# Designing a minibinder against an NLP/P60 family protein

The target is an NLP/P60 family protein from Paenibacillus mucilaginosus.

Target sequence: MNKLLKASAMALSLMVTTISVGTAMPSRTEAAISSTTGSRIVTTAKSYIGDVDYRFGTRDASRLIFDCSSFTQFILKKHGISVPWSSREQAKEGNWISKSKLRAGDLVFFSVGTPGRIDHVGIYVGNGKFISNTRSAGVVITSMTSGYWEDRYITGRRL

Starting minibinder sequence: SEEEAKEFAKEFKELMPKVKTKEGLFEIFKIFFLARKEFKGTKAFKELRNKLFKFMAKNFAKYYDIIDEIAAMLSQEDANEFMSLLTED

Co-folded model of the target and the binder:
Amino acid sequence: MNKLLKASAMALSLMVTTISVGTAMPSRTEAAISSTTGSRIVTTAKSYIGDVDYRFGTRDASRLIFDCSSFTQFILKKHGISVPWSSREQAKEGNWISKSKLRAGDLVFFSVGTPGRIDHVGIYVGNGKFISNTRSAGVVITSMTSGYWEDRYITGRRL
Amino acid sequence: SEEEAKEFAKEFKELMPKVKTKEGLFEIFKIFFLARKEFKGTKAFKELRNKLFKFMAKNFAKYYDIIDEIAAMLSQEDANEFMSLLTED
Repeated sequence: MNKLLKASAMALSLMVTTISVGTAMPSRTEAAISSTTGSRIVTTAKSYIGDVDYRFGTRDASRLIFDCSSFTQFILKKHGISVPWSSREQAKEGNWISKSKLRAGDLVFFSVGTPGRIDHVGIYVGNGKFISNTRSAGVVITSMTSGYWEDRYITGRRL
Repeated sequence: SEEEAKEFAKEFKELMPKVKTKEGLFEIFKIFFLARKEFKGTKAFKELRNKLFKFMAKNFAKYYDIIDEIAAMLSQEDANEFMSLLTED
């Protein structure tokens, strides 16, 4: 009973005291990979533009046929980084990164059909853009701050 | 204890429908994460978590900015888990 009363009192106290809310400093995330490695991941992904075919549920490195998440898995493996196949499991790897603090080489995750449901993954390349393997165009660089992907962003992860 | 977690969950569920603003939602999550430190192993807290996170996931696009703000206030470890649970199928 006293703990429940304390919890209720803390909730009311937080609503009344407005002072501590104004200066939340974002903490620096400790990256598992360096910024140099992140840039090299992007360079590798770009080298496959025009060379990759899209097929859902496929990971065929000999023919360069991938879905969105097996493409990211393939690129990361070339840099010694192992991630699971599915985009939803990739979204649990590394450290969460706020959208405003993304840097080259971070993974970015989007919905396609159902809002809030991860259905697509790509690699952030900078300037509000990401590279991914898509059904319609293969490997492309696309804006995530305008157009189709703008309202579909879900989360970012730094490996 | 499991009994304390049940009492907390009952009170928390009574607060949830009274929350009608983004600021109120932010405070609800702060209370939730404080309680998680004490009750995370209990059945009652797990059920409360699932209900709250299902609501947020259903409304993810509407509340994205507040979700990002909540995650930014957490430790790195808690932010990782928070965002993972919100995006879990």

All structures and outcomes here come from computation, not from experiment.

## Round 1: Q76E

Does Q76E favour binding or disfavour it? It is predicted to disfavour it strongly. Binder Q76, in helix 5, rests against target N95 and hydrogen-bonds to the backbone of target W96; with glutamate, no reliable bound arrangement emerges. Glutamate is similar in shape but carries a charge and lacks glutamine's hydrogen-bond donor, so the amide probably matters. The starting sequence remains the working design.

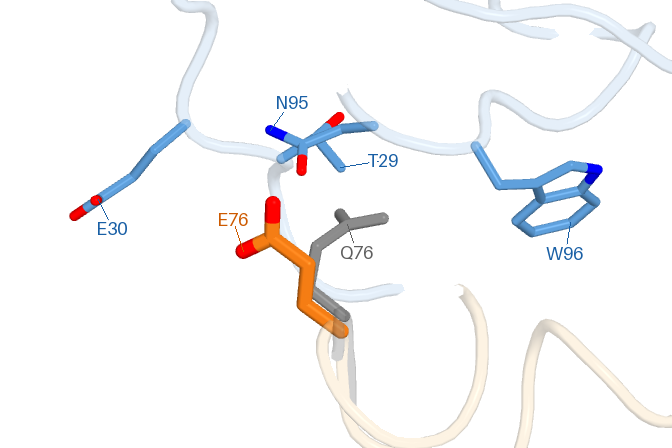
Q76E laid onto the earlier pose, with the old side chain in gray, the new one in orange and target T29, E30, N95 and W96 in blue. In every panel, a dashed line is a polar contact in that particular model; a bond that most other predictions lack is treated as absent in the text.

## Round 2: T87R

Does the T87R variant still hold onto the target as well as before? No, its predicted hold is far weaker, and the change is dropped. Binder T87, in helix 5, sits against target I118 and I154. The variant cannot be placed with confidence, plausibly because a long, charged arginine fits poorly against these hydrophobic side chains.

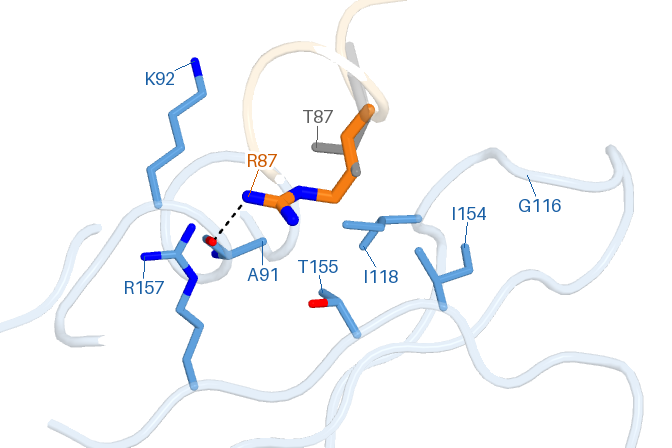
T87R with target K92, I118, I154 and R157.

## Round 3: Y64L

Is the Y64L variant predicted to bind less well than the working design? Yes, weaker binding is predicted, so tyrosine stays. Binder Y64, in helix 4, lies against target Y153, whereas leucine leaves the binding geometry uncertain. A broad aromatic ring may cover this surface better than a shorter, branched side chain.

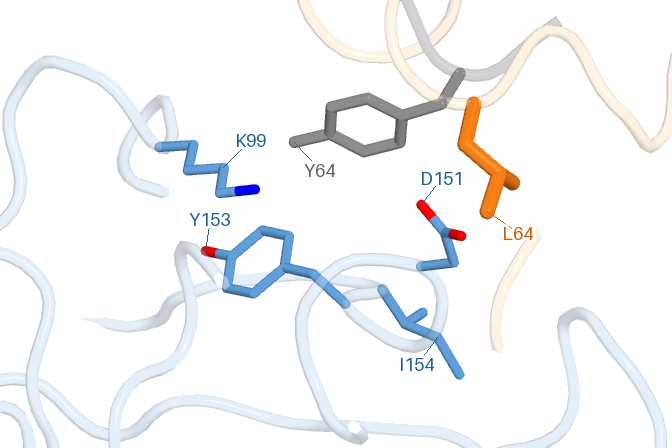
Y64L laid onto the earlier pose, with target K99, D151, Y153 and I154.

## Round 4: F60I

What, in short, does F60I do to binding? It reduces predicted binding and is set aside. Binder F60, in a loop, contacts target G116 and I154, which isoleucine only grazes. The binder shifts and its L34 meets target L12, but this apparently does not make up for the reach of the lost ring.

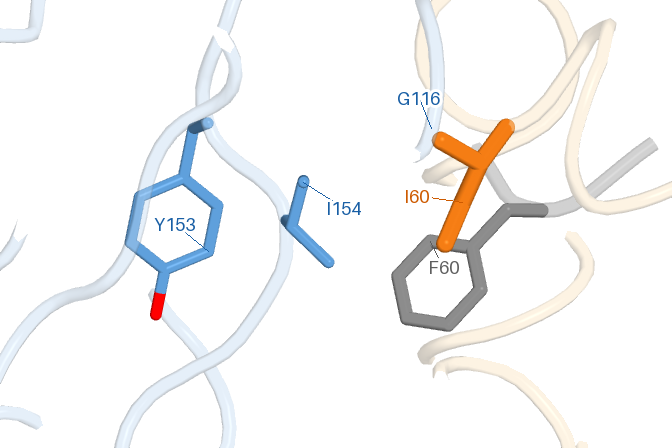
F60I with target G116, Y153 and I154.

## Round 5: D68Y

Is D68Y bad news for binding? Yes, the prediction is very bad news, and aspartate is retained. Binder D68, in helix 4, touches target W96 and hydrogen-bonds to target S98. Tyrosine yields no dependable model of the complex, perhaps because its ring is too bulky for a site that accommodates a short carboxylate.

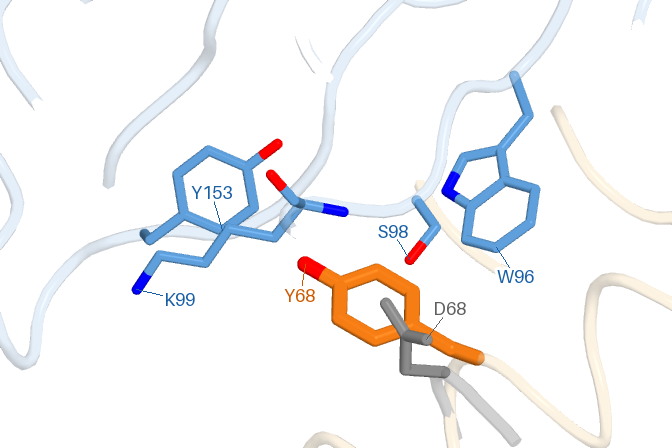
D68Y laid onto the earlier pose, with target W96, S98, K99 and Y153.

## Round 6: E27S

Does E27S favour binding or disfavour it? Neither, it seems from the prediction, so the working design stands. Binder E27, in helix 2, only brushes target M15, and serine makes no consistent contact. There is probably little interaction here to lose.

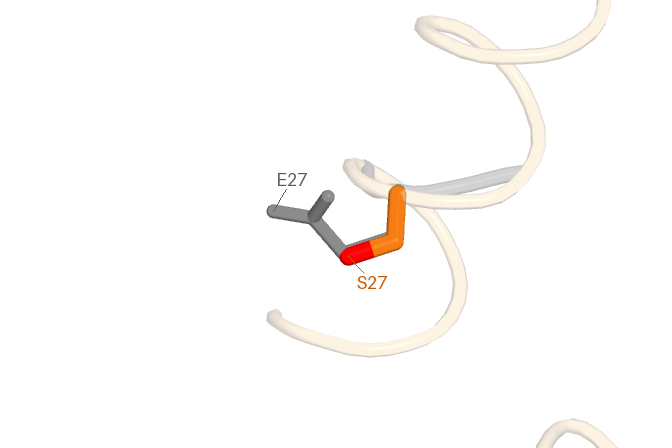
E27S with the old binder laid onto the new pose and no target residue near enough to draw.

## Round 7: E11S

Does the E11S variant hold onto the target as well as before? Yes, about as well in the model, though it is not adopted. Binder E11, in helix 1, leans on target L4. Serine gives up that contact and the binder moves, so the level outcome suggests that this pairing of glutamate and leucine contributes little.

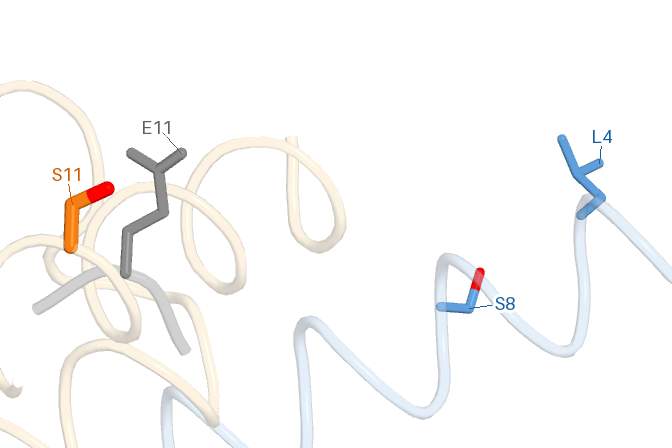
E11S with target L4 and S8.

## Round 8: A71S

Would one expect A71S to weaken binding? No, comparable binding is expected, and alanine stays. Binder A71, in helix 4, nestles against target W96, and serine keeps that contact despite a shift in pose. Both side chains are small, which may be what counts beside this ring.

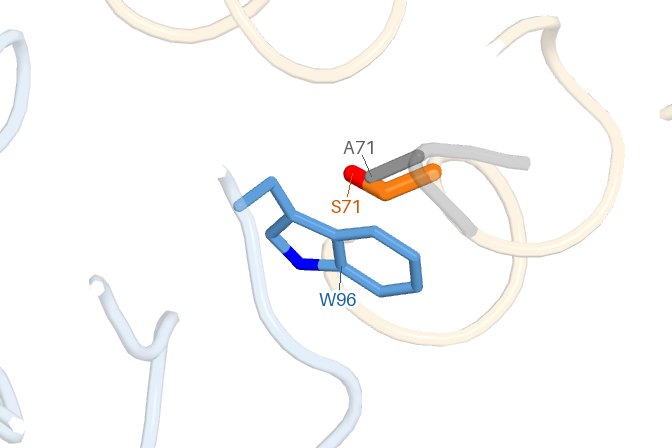
A71S beside target W96, with the old binder laid onto the new pose.

## Round 9: A72E

How would one sum up the effect of A72E? Predicted binding is enhanced, and the change enters the working design. Binder A72, in helix 4, hardly reaches target W96. Glutamate lies along target W96 and S98, hydrogen-bonds to that serine and forms a salt bridge with target K101. Its length and negative charge seem well matched to this polar edge.

The binder also resettles: its K30 meets target M15 and its F53 meets target G116. Meanwhile, binder F60 leaves target I154, and binder D68 loses its own hydrogen bond to target S98.

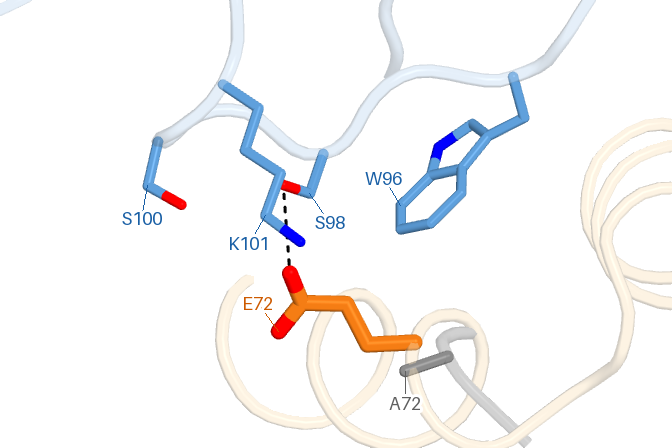
A72E with target W96, S98, S100 and K101, the old binder laid onto the new pose.

## Round 10: A35Y

May one ask whether A35Y is bad news for binding? It is predicted to be neither good nor bad, and is not carried forward. Binder A35, in helix 2, has no lasting target contact, while tyrosine reaches target L12. The pose shifts and binder K30 parts from target M15, so the gain and loss may cancel, or both may be minor.

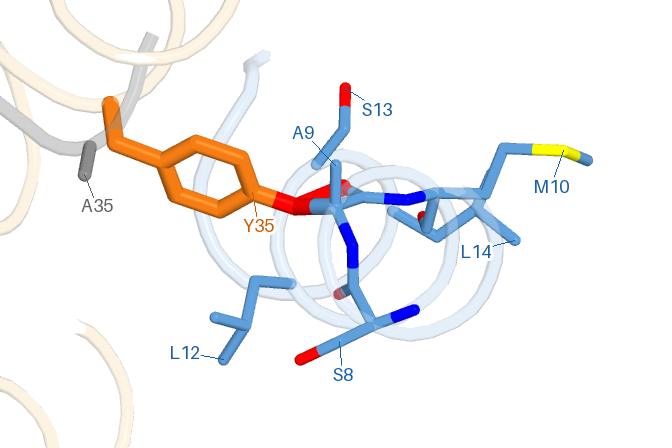
A35Y with target S8, A9, M10, L12, S13 and L14.

## Round 11: A71M

Does A71M help binding or hinder it? It greatly hinders predicted binding and is discarded. Binder A71 sits against target W96, but with methionine the complex has no trustworthy pose. Since serine was tolerated here in round 8, the likely explanation is that only a small side chain has room.

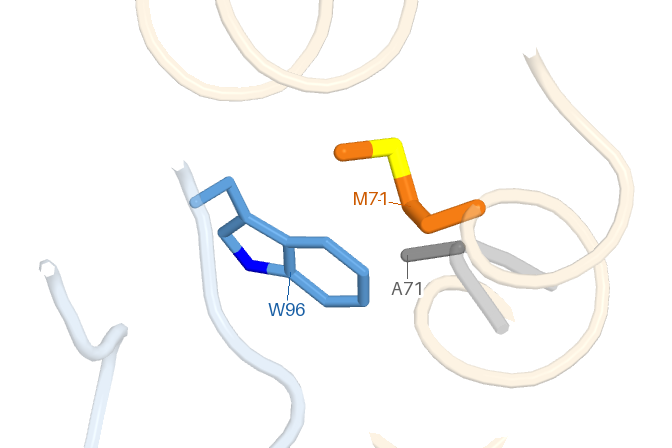
A71M beside target W96.

## Round 12: T87A

Does the T87A variant keep its grip on the target? No, it is predicted to hold on less well, so threonine remains. Binder T87 contacts target I118, whereas alanine meets target K92 in a shifted pose. Binder K30, F53 and D68 also lose their packing against target M15, G116 and S98, respectively. Taken with the arginine result, this suggests that the site prefers a compact side chain with more bulk than alanine.

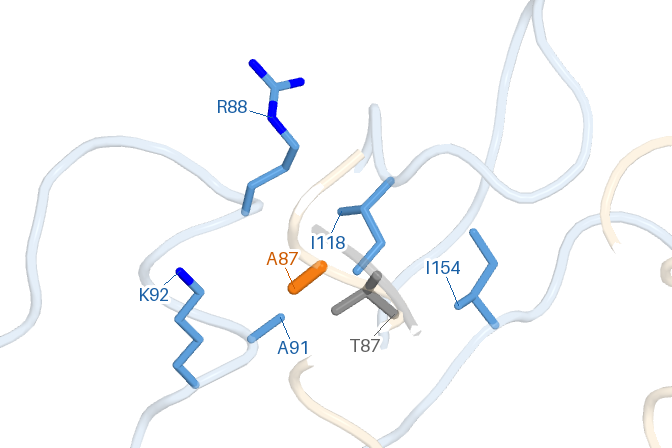
T87A with target R88, A91, K92, I118 and I154.

## Round 13: F53S

Is the F53S variant predicted to bind less well than the working design? No, better binding is predicted, and F53S is kept alongside A72E. Binder F53, in helix 3, rests on target G116, while serine has no stable target partner. As the binder repositions, its loop residue K62 comes against target E150 and D151, and its K30 leaves target M15. The benefit may be indirect: removing the ring could allow a pose that brings a positive lysine to an acidic patch.

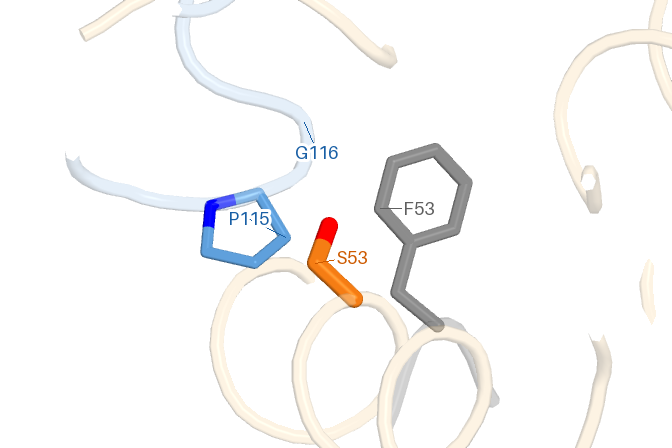
F53S with target P115 and G116.

## Round 14: T87A

With F53S in place, what is the binding consequence of T87A? Predicted binding is again reduced, and threonine is kept. Binder T87 packs against target I118, which alanine scarcely reaches, and in the altered pose binder K62 loses contact with target D151. A loss in both backgrounds strengthens the inference that threonine's branched side chain fills useful space.

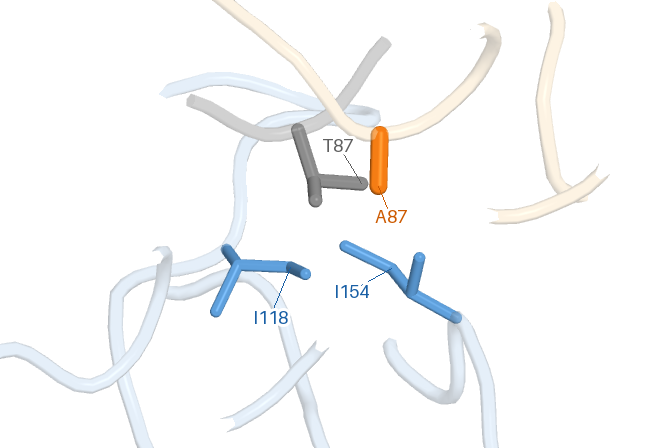
T87A with target I118 and I154.

## Round 15: S84N

Does S84N spell bad news for binding? No, the prediction is good news, and the change joins the working design. Binder S84, in helix 5, hydrogen-bonds to target R157. Asparagine maintains that bond and also lies against target K92, so its longer polar side chain probably spans the site better. The gain comes despite a shift that costs binder N80 its packing with target N95 and binder D89 its packing with target R88.

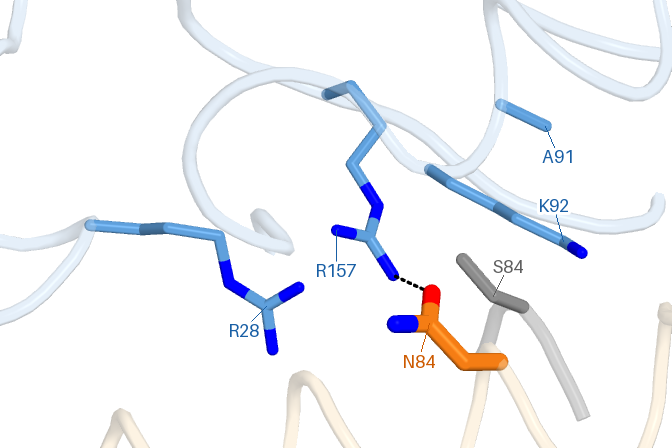
S84N with target R28, A91, K92 and R157.

## Round 16: Q76E

Does Q76E favour or disfavour binding in the present working design? It strongly disfavours predicted binding and is rejected again. Glutamate hydrogen-bonds to target N95, but gives up binder Q76's packing there and its bond to the backbone of target W96. In the shifted pose, binder E7 forms a salt bridge with target K3 and binder L34 touches target L14, while binder K62 loses its packing with target E150. The new contacts appear to be a poor trade for the old ones.

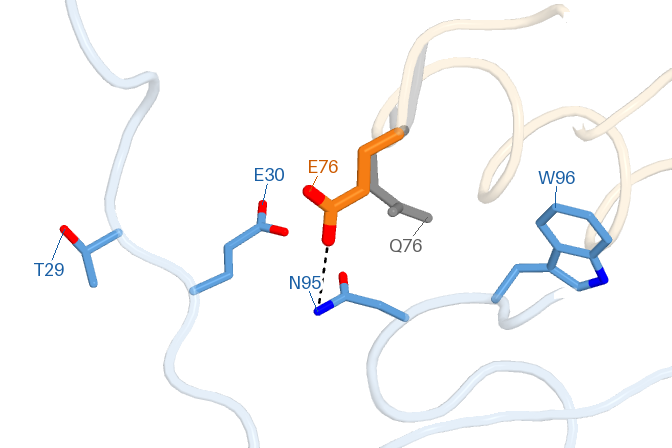
Q76E with target T29, E30, N95 and W96.

## Round 17: Q76F

Does the Q76F variant hold onto the target as well as before? No, its modelled hold is far weaker, and glutamine stays. Phenylalanine spreads across target P26, R28, T29 and N95, and binder D89 regains its packing with target R88. However, the ring cannot replace the hydrogen bond to the backbone of target W96, and as the pose shifts, the backbone of binder N80 loses its bond to target R157. Both replacements at position 76 lack a side-chain donor, which suggests that glutamine's bond matters more than added packing.

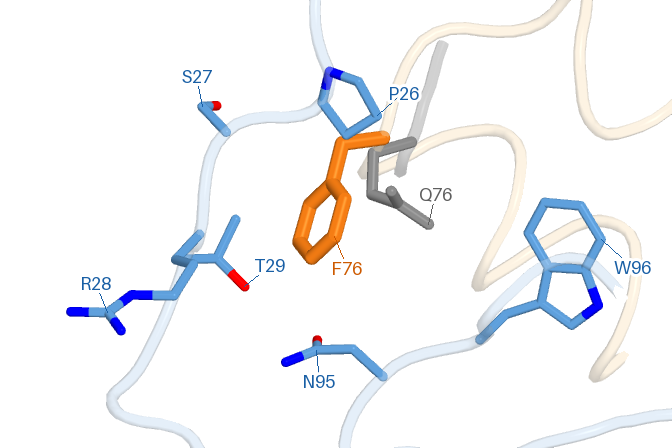
Q76F with target P26, R28, T29, N95 and W96.

## The final design: F53S+A72E+S84N

The best design overall is the one from round 15, carrying F53S+A72E+S84N. It is predicted to bind far better than the starting design, and its interface is modelled with confidence.

Final sequence: SEEEAKEFAKEFKELMPKVKTKEGLFEIFKIFFLARKEFKGTKAFKELRNKLSKFMAKNFAKYYDIIDEIAEMLSQEDANEFMNLLTED

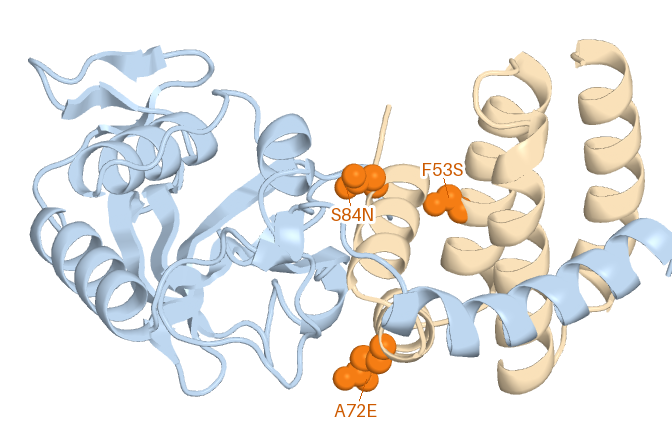
The whole final complex, with the target in pale blue, the binder in pale orange and the side chains changed by F53S+A72E+S84N as orange spheres.

## What this target wants from a binder

The predictions favour a binder whose helices 4 and 5 surround target W96, using binder D68, A71, E72, A79 and M83 for packing and the amides Q76 and N80 for hydrogen bonds to its backbone. They favour glutamine at binder position 76, a small residue at 71, aspartate over tyrosine at 68, and a glutamate at 72 that reaches target S98.

Further along the binder, asparagine at 84 suits target K92 and R157, and threonine at 87 suits target I118. Aromatic residues at binder positions 60 and 64 fare better than the aliphatic replacements tried in the starting design. At 53, serine is preferred to phenylalanine, possibly because it lets binder K62 approach target E150 and D151.

The predictions argue against large side chains at binder positions 68 and 71, arginine or alanine at 87, and trading the amide at 76 for a charge or a ring. The changes tried at binder positions 11, 27 and 35, which face the target's N-terminal stretch, make little difference to computed binding.